# Sequence changes in a minibinder against Pasteurella ComC

The target was ComC from Pasteurella, possibly a single domain of the protein.

Target sequence: MSLGWSYTIFQMIQQYQQIRQIEEMLVYEKQDLQHNQQIFERLKQHITQSALTPTLTSQMTKINQYIHQHSHKIVLQSTEWTFHSFPLLNLQFQSYFADFHNFLTTLLTQYPQLKLSKLQLLKIANIEGVSVQVDILLQLQPIEE

Starting binder sequence: DEAETRRLFQRALLAAATAAGELMSAESLPNAGGITLVVESDDPRRVTARLTIGGTTYRFTIEAA

Here is the predicted structure of the unmutated complex.
């Protein structure tokens, strides 16, 4: 085998590595675009008393990313931020009761700045198990140091 | 630590909702029933809440020592 075969194989490996790097960058770019769209949509809502700060925006971003990354076992219906005195997160989803419990427990453990304001569970399934409709209102409030 | 106290409060509130959810899964509760938890207090050391199960409302308080 000549030196030309070794060069061709080397070039193929480098092209494959470049494609993988591009694919990873596109995934991060897509996540960033979805995050920015969500924030801009919330900022277009009428804000009466609240001033958004870079710190609050960063926390909302991380919470949104966490929710989407950990929503494998729930059917996420709505993630809506509204702004009054504090940012309020309205979550709506359907899941089995155990999956709801695990999801909410880990969310509130990871983000202690989220305060549970209202939780509503409605039973919706009669076959083989209990599924619940979950409506949660969470308040994003900085923790005093 | 305020962060740890808040985590403990959220775990306690969720434990109450979990216990109610286990009752909802039992045949002794009506299928049309639901569970509503509303937090009434924003005190860093005390949380007051209402838990409604099948039309009956229970009020309770959780206090930090």
């Amino acid at each position: 085998m000549s030196l030309g075969w070794s060069y061709t194989i080397f070039q193929m490996i480098q092209q494959y590595q470049q494609i993988r790097q591009i694919e990873e960058m596109l995934v991060y770019e897509k996540q960033d675009l979805q995050h920015n769209q969500q924030i801009f949509e919330r900022l277009k809502q009428h804000i009466t008393q609240s001033a958004l700060t870079p710190t609050l925006t960063s926390q909302m971003t991380k919470i949104n990313q966490y929710i989407h990354q950990h929503s494998h076992k729930i059917v996420l219906q709505s993630t809506e931020w509204t702004f009054h005195s504090f940012p309020l997160l309205n979550l709506q989803f359907q899941s089995y009761f155990a999956d709801f419990h695990n999801f909410l427990t880990t969310l509130l453990t990871q983000y202690p700045q989220l305060k549970l304001s209202k939780l509503q569970l409605l039973k919706i399934a009669n076959i083989e198990g209990v599924s619940v409709q979950v409506d949660i209102l969470l308040q994003l409030q900085p923790i005093e140091e | 630590d305020e962060a740890e106290t808040r985590r403990l409060f959220q775990r306690a509130l969720l434990a109450a909702a979990t216990a109610a959810g286990e009752l909802m899964s039992a045949e002794s509760l009506p299928n049309a029933g639901g569970i509503t938890l509303v937090v009434e207090s924003d005190d860093p050391r005390r949380v007051t809440a209402r838990l409604t199960i099948g039309g009956t409302t229970y009020r309770f308080t959780i206090e930090a020592a």

All structures and all differences in binding were computed predictions rather than measurements.

## Round 1: Leu37→Gln

In the starting binder, which served as the first template, Leu37 lay in the first strand, pairing its backbone with target Leu119 and resting against that residue. After Leu37→Gln, the binder was predicted to hold the target far more loosely than the template did. The variant could not be placed reliably on the target, which suggested that a polar amide was a poor partner for this hydrophobic spot.

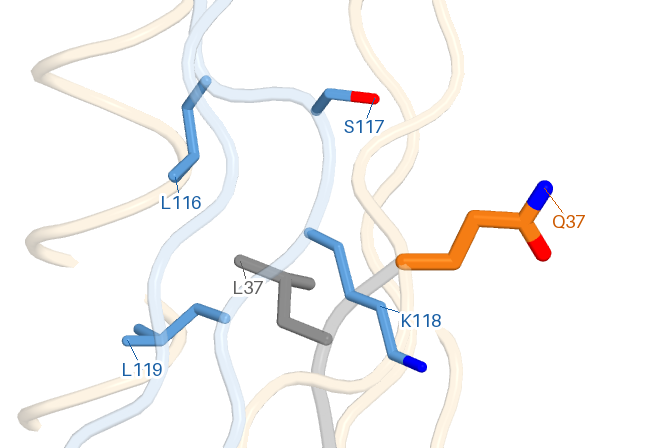
Leu37→Gln is overlaid on the template's pose, with the old side chain in gray, the new one in orange, and target Leu116, Ser117, Lys118 and Leu119 in blue. Only one of the repeated predictions is pictured each time, with dashes for its possible hydrogen bonds; the text follows the consensus of the predictions, so the two can differ.

## Round 2: Met24→Trp

Met24, in the binder's helix, lay against target Lys123. Met24→Trp probably made little difference to predicted binding, and the template was kept. The larger ring reached target Leu122 and Val132 as well as Lys123. Two losses may have offset this: binder Glu2 gave up its hydrogen bond to the backbone of target Glu144, and binder Leu37 its packing against target Leu119.

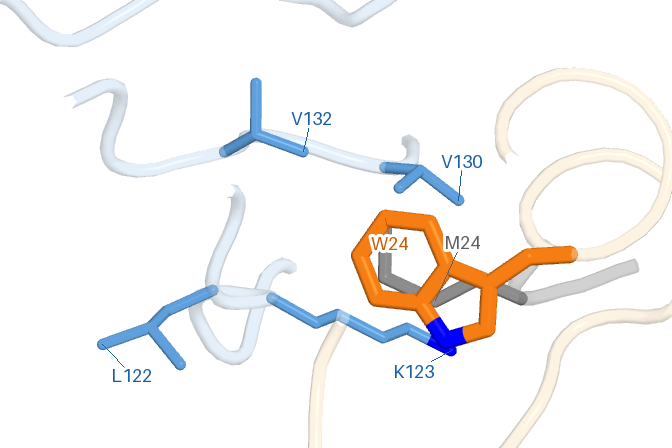
Met24→Trp is shown with target Leu122, Lys123, Val130 and Val132.

## Round 3: Leu37→Arg

Leu37→Arg put a long, charged side chain at the binder strand position paired with target Leu119. Predicted affinity for the target worsened sharply. No dependable bound arrangement emerged. As with glutamine, the likely cost was replacing a leucine-to-leucine contact with a group that prefers water.

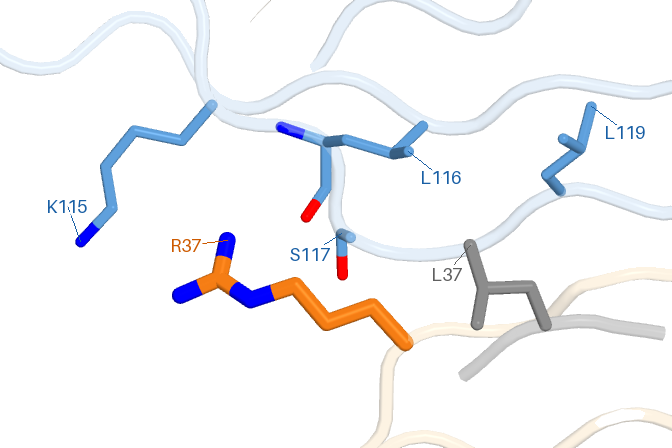
Leu37→Arg is overlaid on the template's pose beside target Lys115, Leu116, Ser117 and Leu119.

## Round 4: Leu14→His

Leu14→His altered a residue of the binder's helix that nestled against His101, Leu104 and Thr105 of a target helix. When binding was computed, the variant bound far less strongly than the template. Its position on the target was uncertain. A flat, polar imidazole was presumably a poor substitute for a branched hydrocarbon between the two helices.

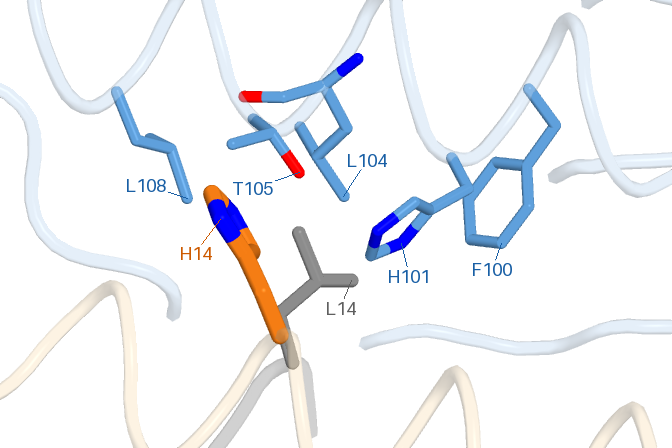
Leu14→His is overlaid on the template's pose among target Phe100, His101, Leu104, Thr105 and Leu108.

## Round 5: Ile35→Pro

Ile35, in the binder's first strand, met target Leu121 through both backbone hydrogen bonding and packing. Against the template, Ile35→Pro likely lost by a wide margin in predicted binding. No trustworthy complex was obtained. Proline lacks a backbone amide hydrogen and fits poorly within a strand, so it probably disrupted the pairing between binder and target.

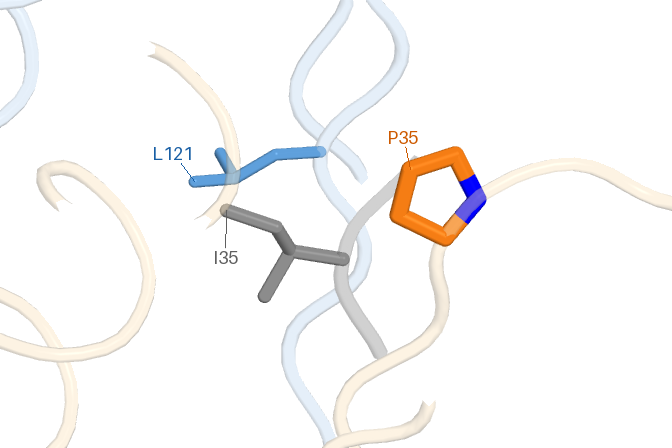
Ile35→Pro is overlaid on the template's pose next to target Leu121.

## Round 6: Arg6→Asn/Arg11→Glu/Thr18→Asp

All three changes fell in the binder's helix. Arg6 had hydrogen-bonded to the backbones of target Pro112 and Gln141 and lain against Lys115 and Ile143. Binder Arg11 had grazed target Thr109, while binder Thr18 had contacted target Phe97 and hydrogen-bonded to His101. After the changes, the binder was predicted to hold on about as tightly as the template, which was retained.

In a shifted pose, Asn6 touched only target Lys115, Asp18 only target His101, and Glu11 nothing consistently. Binder Glu2 and Ala3 lost their contacts, but binder Gly33 gained a backbone hydrogen bond with target Lys123. The tie may have concealed opposing effects.

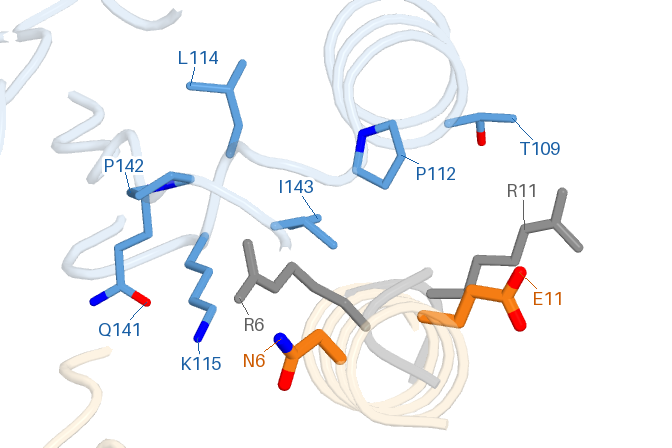
Arg6→Asn/Arg11→Glu is shown with target Thr109, Pro112, Lys115, Gln141 and Ile143.

## Round 7: Gly33→Arg

Gly33, in the loop before the binder's first strand, only brushed target Leu122. Gly33→Arg probably improved binding, according to the prediction, and the variant became the template. Arg33 formed a backbone-to-backbone hydrogen bond with target Lys123, although binder Glu2 lost its bond to target Glu144. Because the new contact used the main chain, the benefit may have come from steadying a flexible loop and extending the strand pairing.

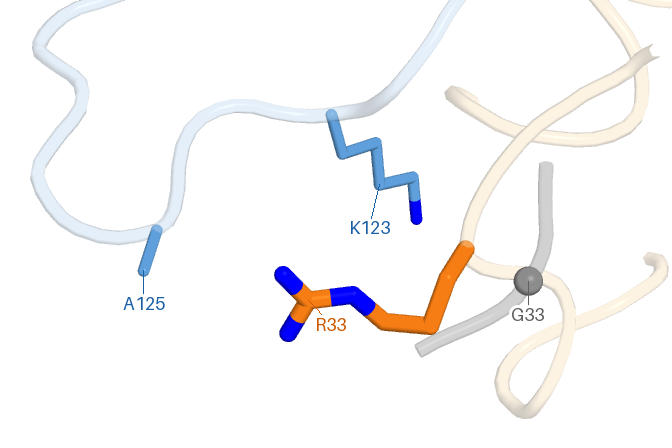
Gly33→Arg is shown near target Lys123 and Ala125, with the earlier binder overlaid on the new pose.

## Round 8: Glu22→Lys/Arg33→Leu/Asp42→Asn

In the binder, helix residue Glu22 had skimmed target Phe97, loop residue Arg33 had paired with the backbone of target Lys123, and loop residue Asp42 had formed a salt bridge with target Lys115. With all three replaced, predicted affinity worsened.

The pose moved, and Lys22 remained marginal to the interface. Leu33 lost the backbone bond, and Asn42 offered target Lys115 a hydrogen bond in place of the salt bridge. Either loss could have contributed.

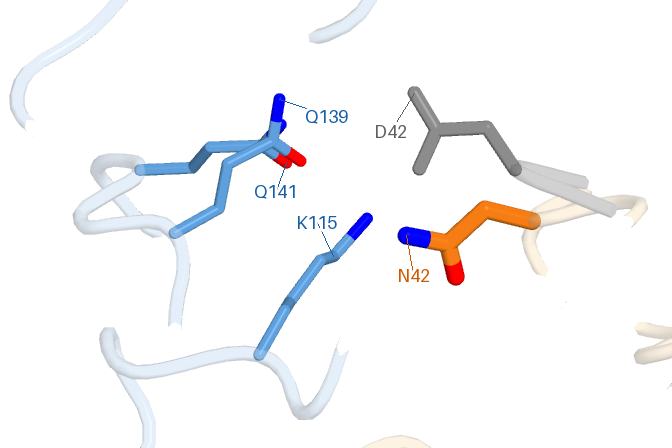
Asp42→Asn is shown with target Lys115, Gln139 and Gln141.

## Round 9: Gly21→Met/Thr36→Asp/Val39→His

Gly21 in the binder's helix had been just within reach of target Phe97. In the binder's strand, Thr36 had leaned on target Gln120, and Val39 had paired its backbone with target Ser117. In the computed comparison, the variant bound far less strongly than the template. It had no reliable placement, so contacts could not identify the cause. Crowding at position 21 and disturbed strand pairing were both plausible.

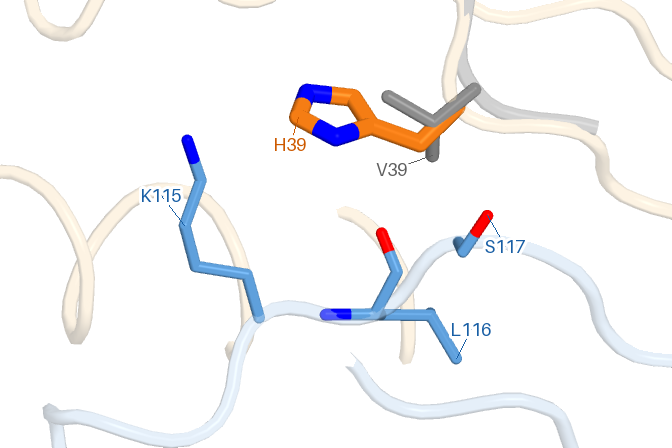
Val39→His is overlaid on the template's pose beside target Lys115, Leu116 and Ser117.

## Round 10: Leu37→Ala

In the current template, binder Leu37 shared backbone hydrogen bonding with target Leu119. Against that template, Leu37→Ala likely lost heavily on predicted binding. The model did not settle on a bound position. Alanine can make the same backbone bonds, so this result, together with glutamine and arginine, suggested that leucine's hydrophobic bulk helped to support the strand.

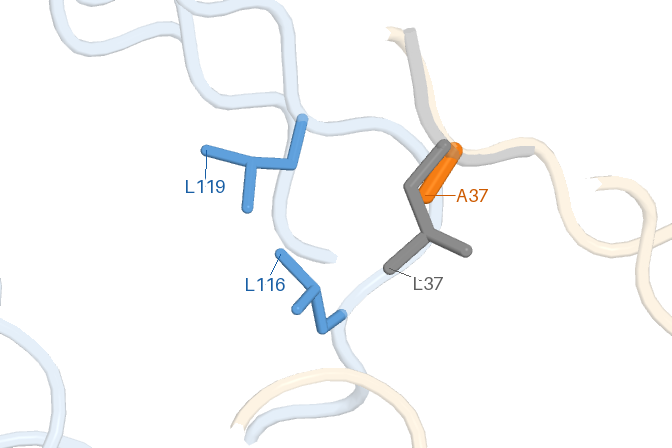
Leu37→Ala is shown with target Leu116 and Leu119.

## Round 11: Arg11→Glu

Arg11, in the binder's helix, made only glancing contact with target Thr105 and Thr109. After Arg11→Glu alone, the binder was predicted to hold the target more loosely than the template did. Glu11 found no lasting partner, and the pose shifted. Binder Ala3 parted from target Pro112, binder Arg7 lost its hydrogen bond to target Thr109, and binder Gln10 left target Leu108. The charge reversal seemed to act indirectly, by altering how the helix sat.

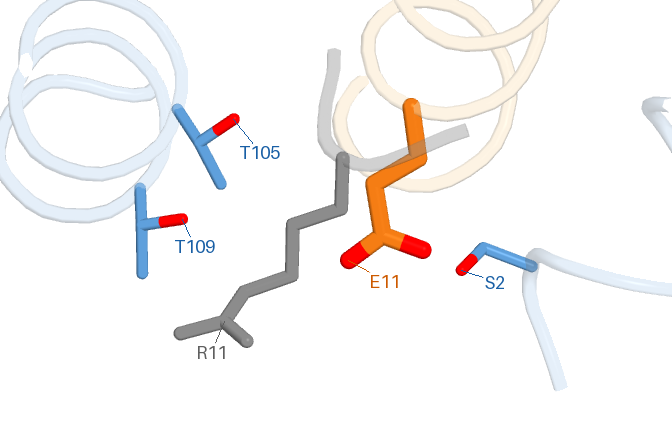
Arg11→Glu is shown with target Ser2, Thr105 and Thr109.

## Round 12: Arg6→Asn

Binder Arg6 hydrogen-bonded to the backbones of target Pro112 and Gln141, and lay against Ile143 and the similarly charged Lys115. On its own, Arg6→Asn probably improved predicted binding, and it joined Arg33 in the template. Asn6 kept the Pro112 bond and the Lys115 contact, so relief of charge repulsion was a likely reason. In round 6, this benefit may have been masked by Arg11→Glu.

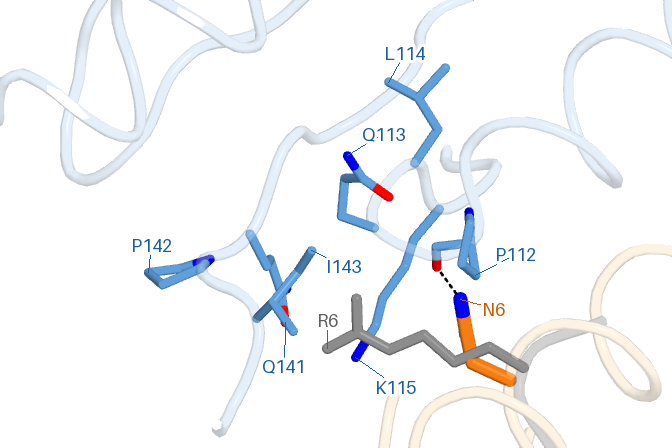
Arg6→Asn is shown with target Pro112, Leu114, Lys115, Gln141 and Ile143.

## Round 13: Gln10→Ile/Thr18→Leu/Glu22→Phe

Three polar residues of the binder's helix became hydrophobic. Gln10 had touched target Leu108 and Lys115 and hydrogen-bonded to the Leu116 backbone. Thr18 had contacted target Phe97 and hydrogen-bonded to His101, while Glu22 had only grazed target Phe97. Predicted affinity worsened greatly.

No credible complex was found. Isoleucine and leucine cannot supply the former side-chain hydrogen bonds, which may have mattered, but no single change could be blamed.

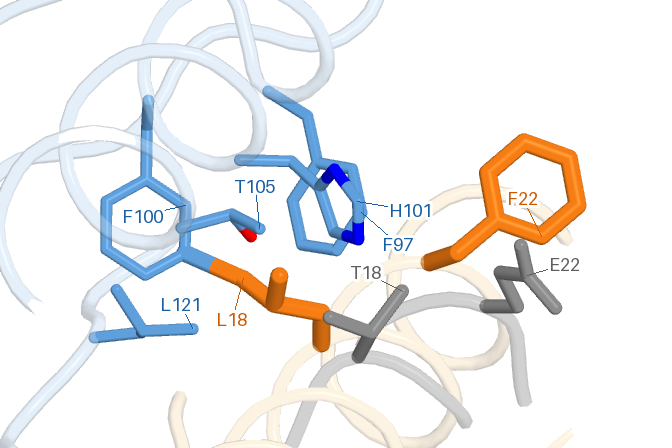
Thr18→Leu/Glu22→Phe is shown with target Phe97, Phe100, His101, Thr105 and Leu121.

## Round 14: Arg7→Val/Ala17→Phe/Ser25→Phe

Along the binder's helix, Arg7 had hydrogen-bonded to the backbone of target Thr109. The small Ala17 had scarcely reached target Leu119 and Leu121, and Ser25 had brushed target Val130. When binding was computed, the variant bound more strongly than the template, and all three changes were carried forward.

In an adjusted pose, Val7 rested on target Pro112. Phe17 fitted against target Phe100, Leu119 and Leu121, and Phe25 against target Phe97, Lys123, Val130 and Val132. The backbone of binder Ala32 gained a hydrogen bond to target Lys123, while binder Ile35 and Val38 lost some packing. The rings probably filled vacant hydrophobic space, although none of the changes was tested alone.

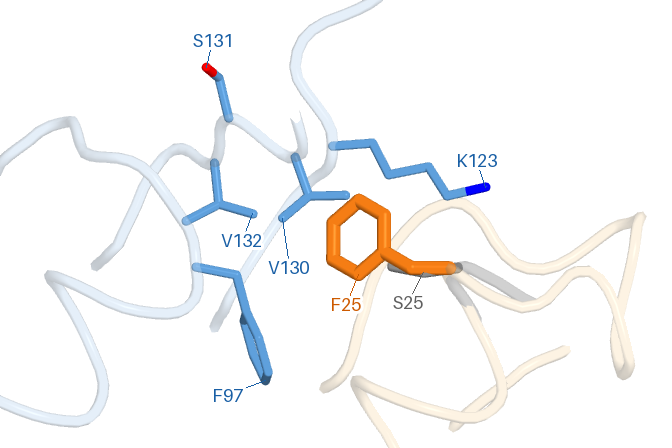
Ser25→Phe is shown with target Phe97, Lys123, Val130, Ser131 and Val132.

## Round 15: Phe17→Tyr

Phe17→Tyr added a hydroxyl to the binder ring lying among target Phe100, Leu119 and Leu121. Against the template, it likely lost by a large margin in predicted binding. Tyr17 kept those neighbours and hydrogen-bonded to the target Leu121 backbone. However, binder Asn6, Gln10 and Leu14 lost contacts with target Leu114, Leu108 and Phe100, respectively. The new bond apparently did not repay the cost of fitting a polar group into a hydrophobic site.

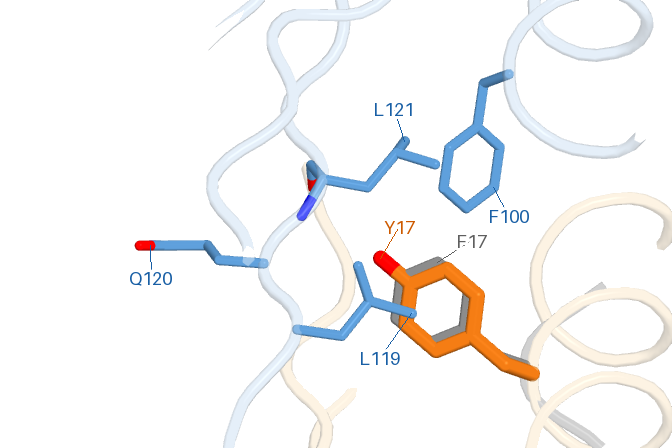
Phe17→Tyr is shown with target Phe100, Leu119, Gln120 and Leu121.

## Round 16: Gln10→Asn/Ile35→Val/Leu37→Ala

Each change shortened a binder side chain. Gln10 had reached from the helix to target Leu108, Lys115 and the Leu116 backbone. Strand residues Ile35 and Leu37 had paired with target Leu121 and Leu119, respectively. After the changes, the binder was predicted to hold on more loosely than the template.

Both backbone pairings survived, and Asn10 hydrogen-bonded to the backbones of target Leu114 and Leu116. However, Ala37 lacked leucine's packing against target Leu119, and binder Leu14 and Val39 drew away from target Phe100 and Leu116. Reduced hydrophobic contact was a plausible cause, consistent with round 10, although this template kept a defined pose despite Ala37.

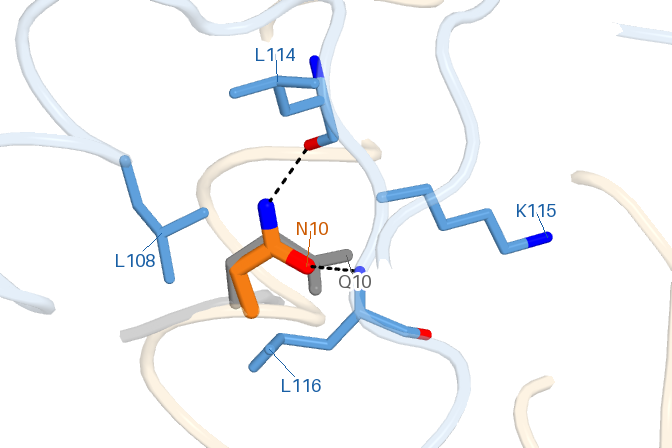
Gln10→Asn is shown with target Leu108, Leu114, Lys115 and Leu116.

## Round 17: Val7→Trp/Gln10→Met/Phe25→Tyr

In the binder's helix, Val7 had touched target Pro112, Gln10 had hydrogen-bonded to the target Leu116 backbone, and Phe25 had sat among target Phe97, Lys123, Val130 and Val132. Together, the changes probably impaired predicted binding severely.

Trp7 lay instead against target Leu108 and Thr109, and Met10 touched target Lys115 and Leu116 without the hydrogen bond. Tyr25 exchanged contact with target Val130 for a bond to the Ser131 backbone, and binder Leu14 lost target Phe100 and His101. The added bulk and the missing Gln10 bond may have unsettled the helix, but their effects could not be separated.

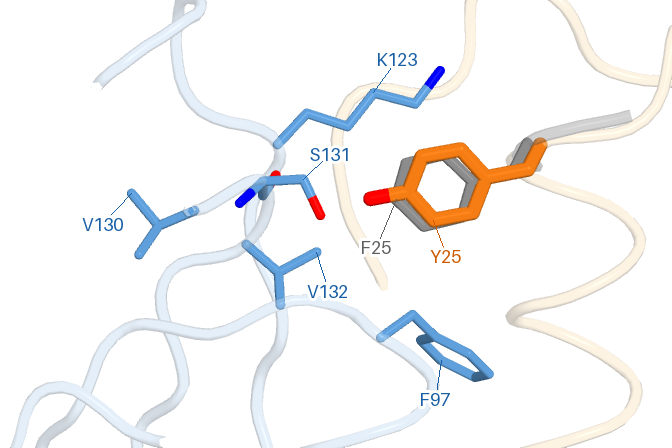
Phe25→Tyr is shown with target Phe97, Lys123, Val130, Ser131 and Val132.

## Final design and target preferences

The best design was the template from round 14, carrying Arg6→Asn/Arg7→Val/Ala17→Phe/Ser25→Phe/Gly33→Arg. It was predicted to bind far better than the starting binder, and its interface was modelled with confidence.

Final binder sequence: DEAETNVLFQRALLAAFTAAGELMFAESLPNARGITLVVESDDPRRVTARLTIGGTTYRFTIEAA

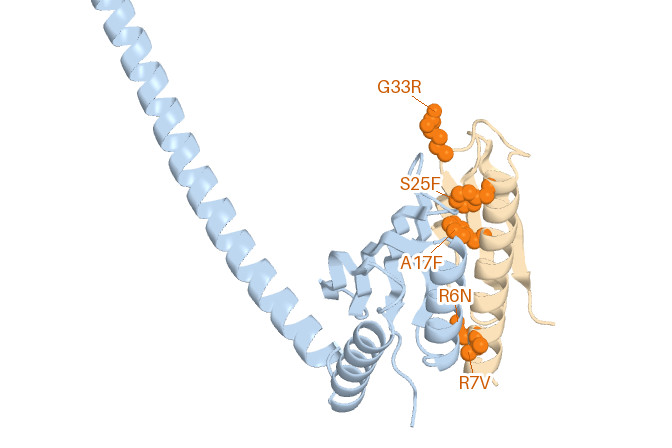
The final complex is shown with the target in pale blue, the binder in pale orange, and side chains that differ from the start as orange spheres.

The predictions favored a binder whose residues 33, 35, 37 and 39 paired backbone to backbone with target Lys123, Leu121, Leu119 and Ser117. Arginine was preferred to glycine at binder position 33, and leucine to every alternative tried at 37.

On the binder's helix, they favored hydrophobic side chains: Leu13 against target Leu116, Leu14 against the target helix, and the jointly introduced Val7, Phe17 and Phe25, whose two rings bridged the target's helix and strands. Neutral polar residues supplied hydrogen bonds, from binder Asn6 and Gln10 to the target backbone and from binder Thr18 to target His101.

The predictions disfavored proline at binder position 35, small or polar residues at 37, histidine at 14, tyrosine at 17, glutamate at 11, and a positive charge at 6 beside target Lys115.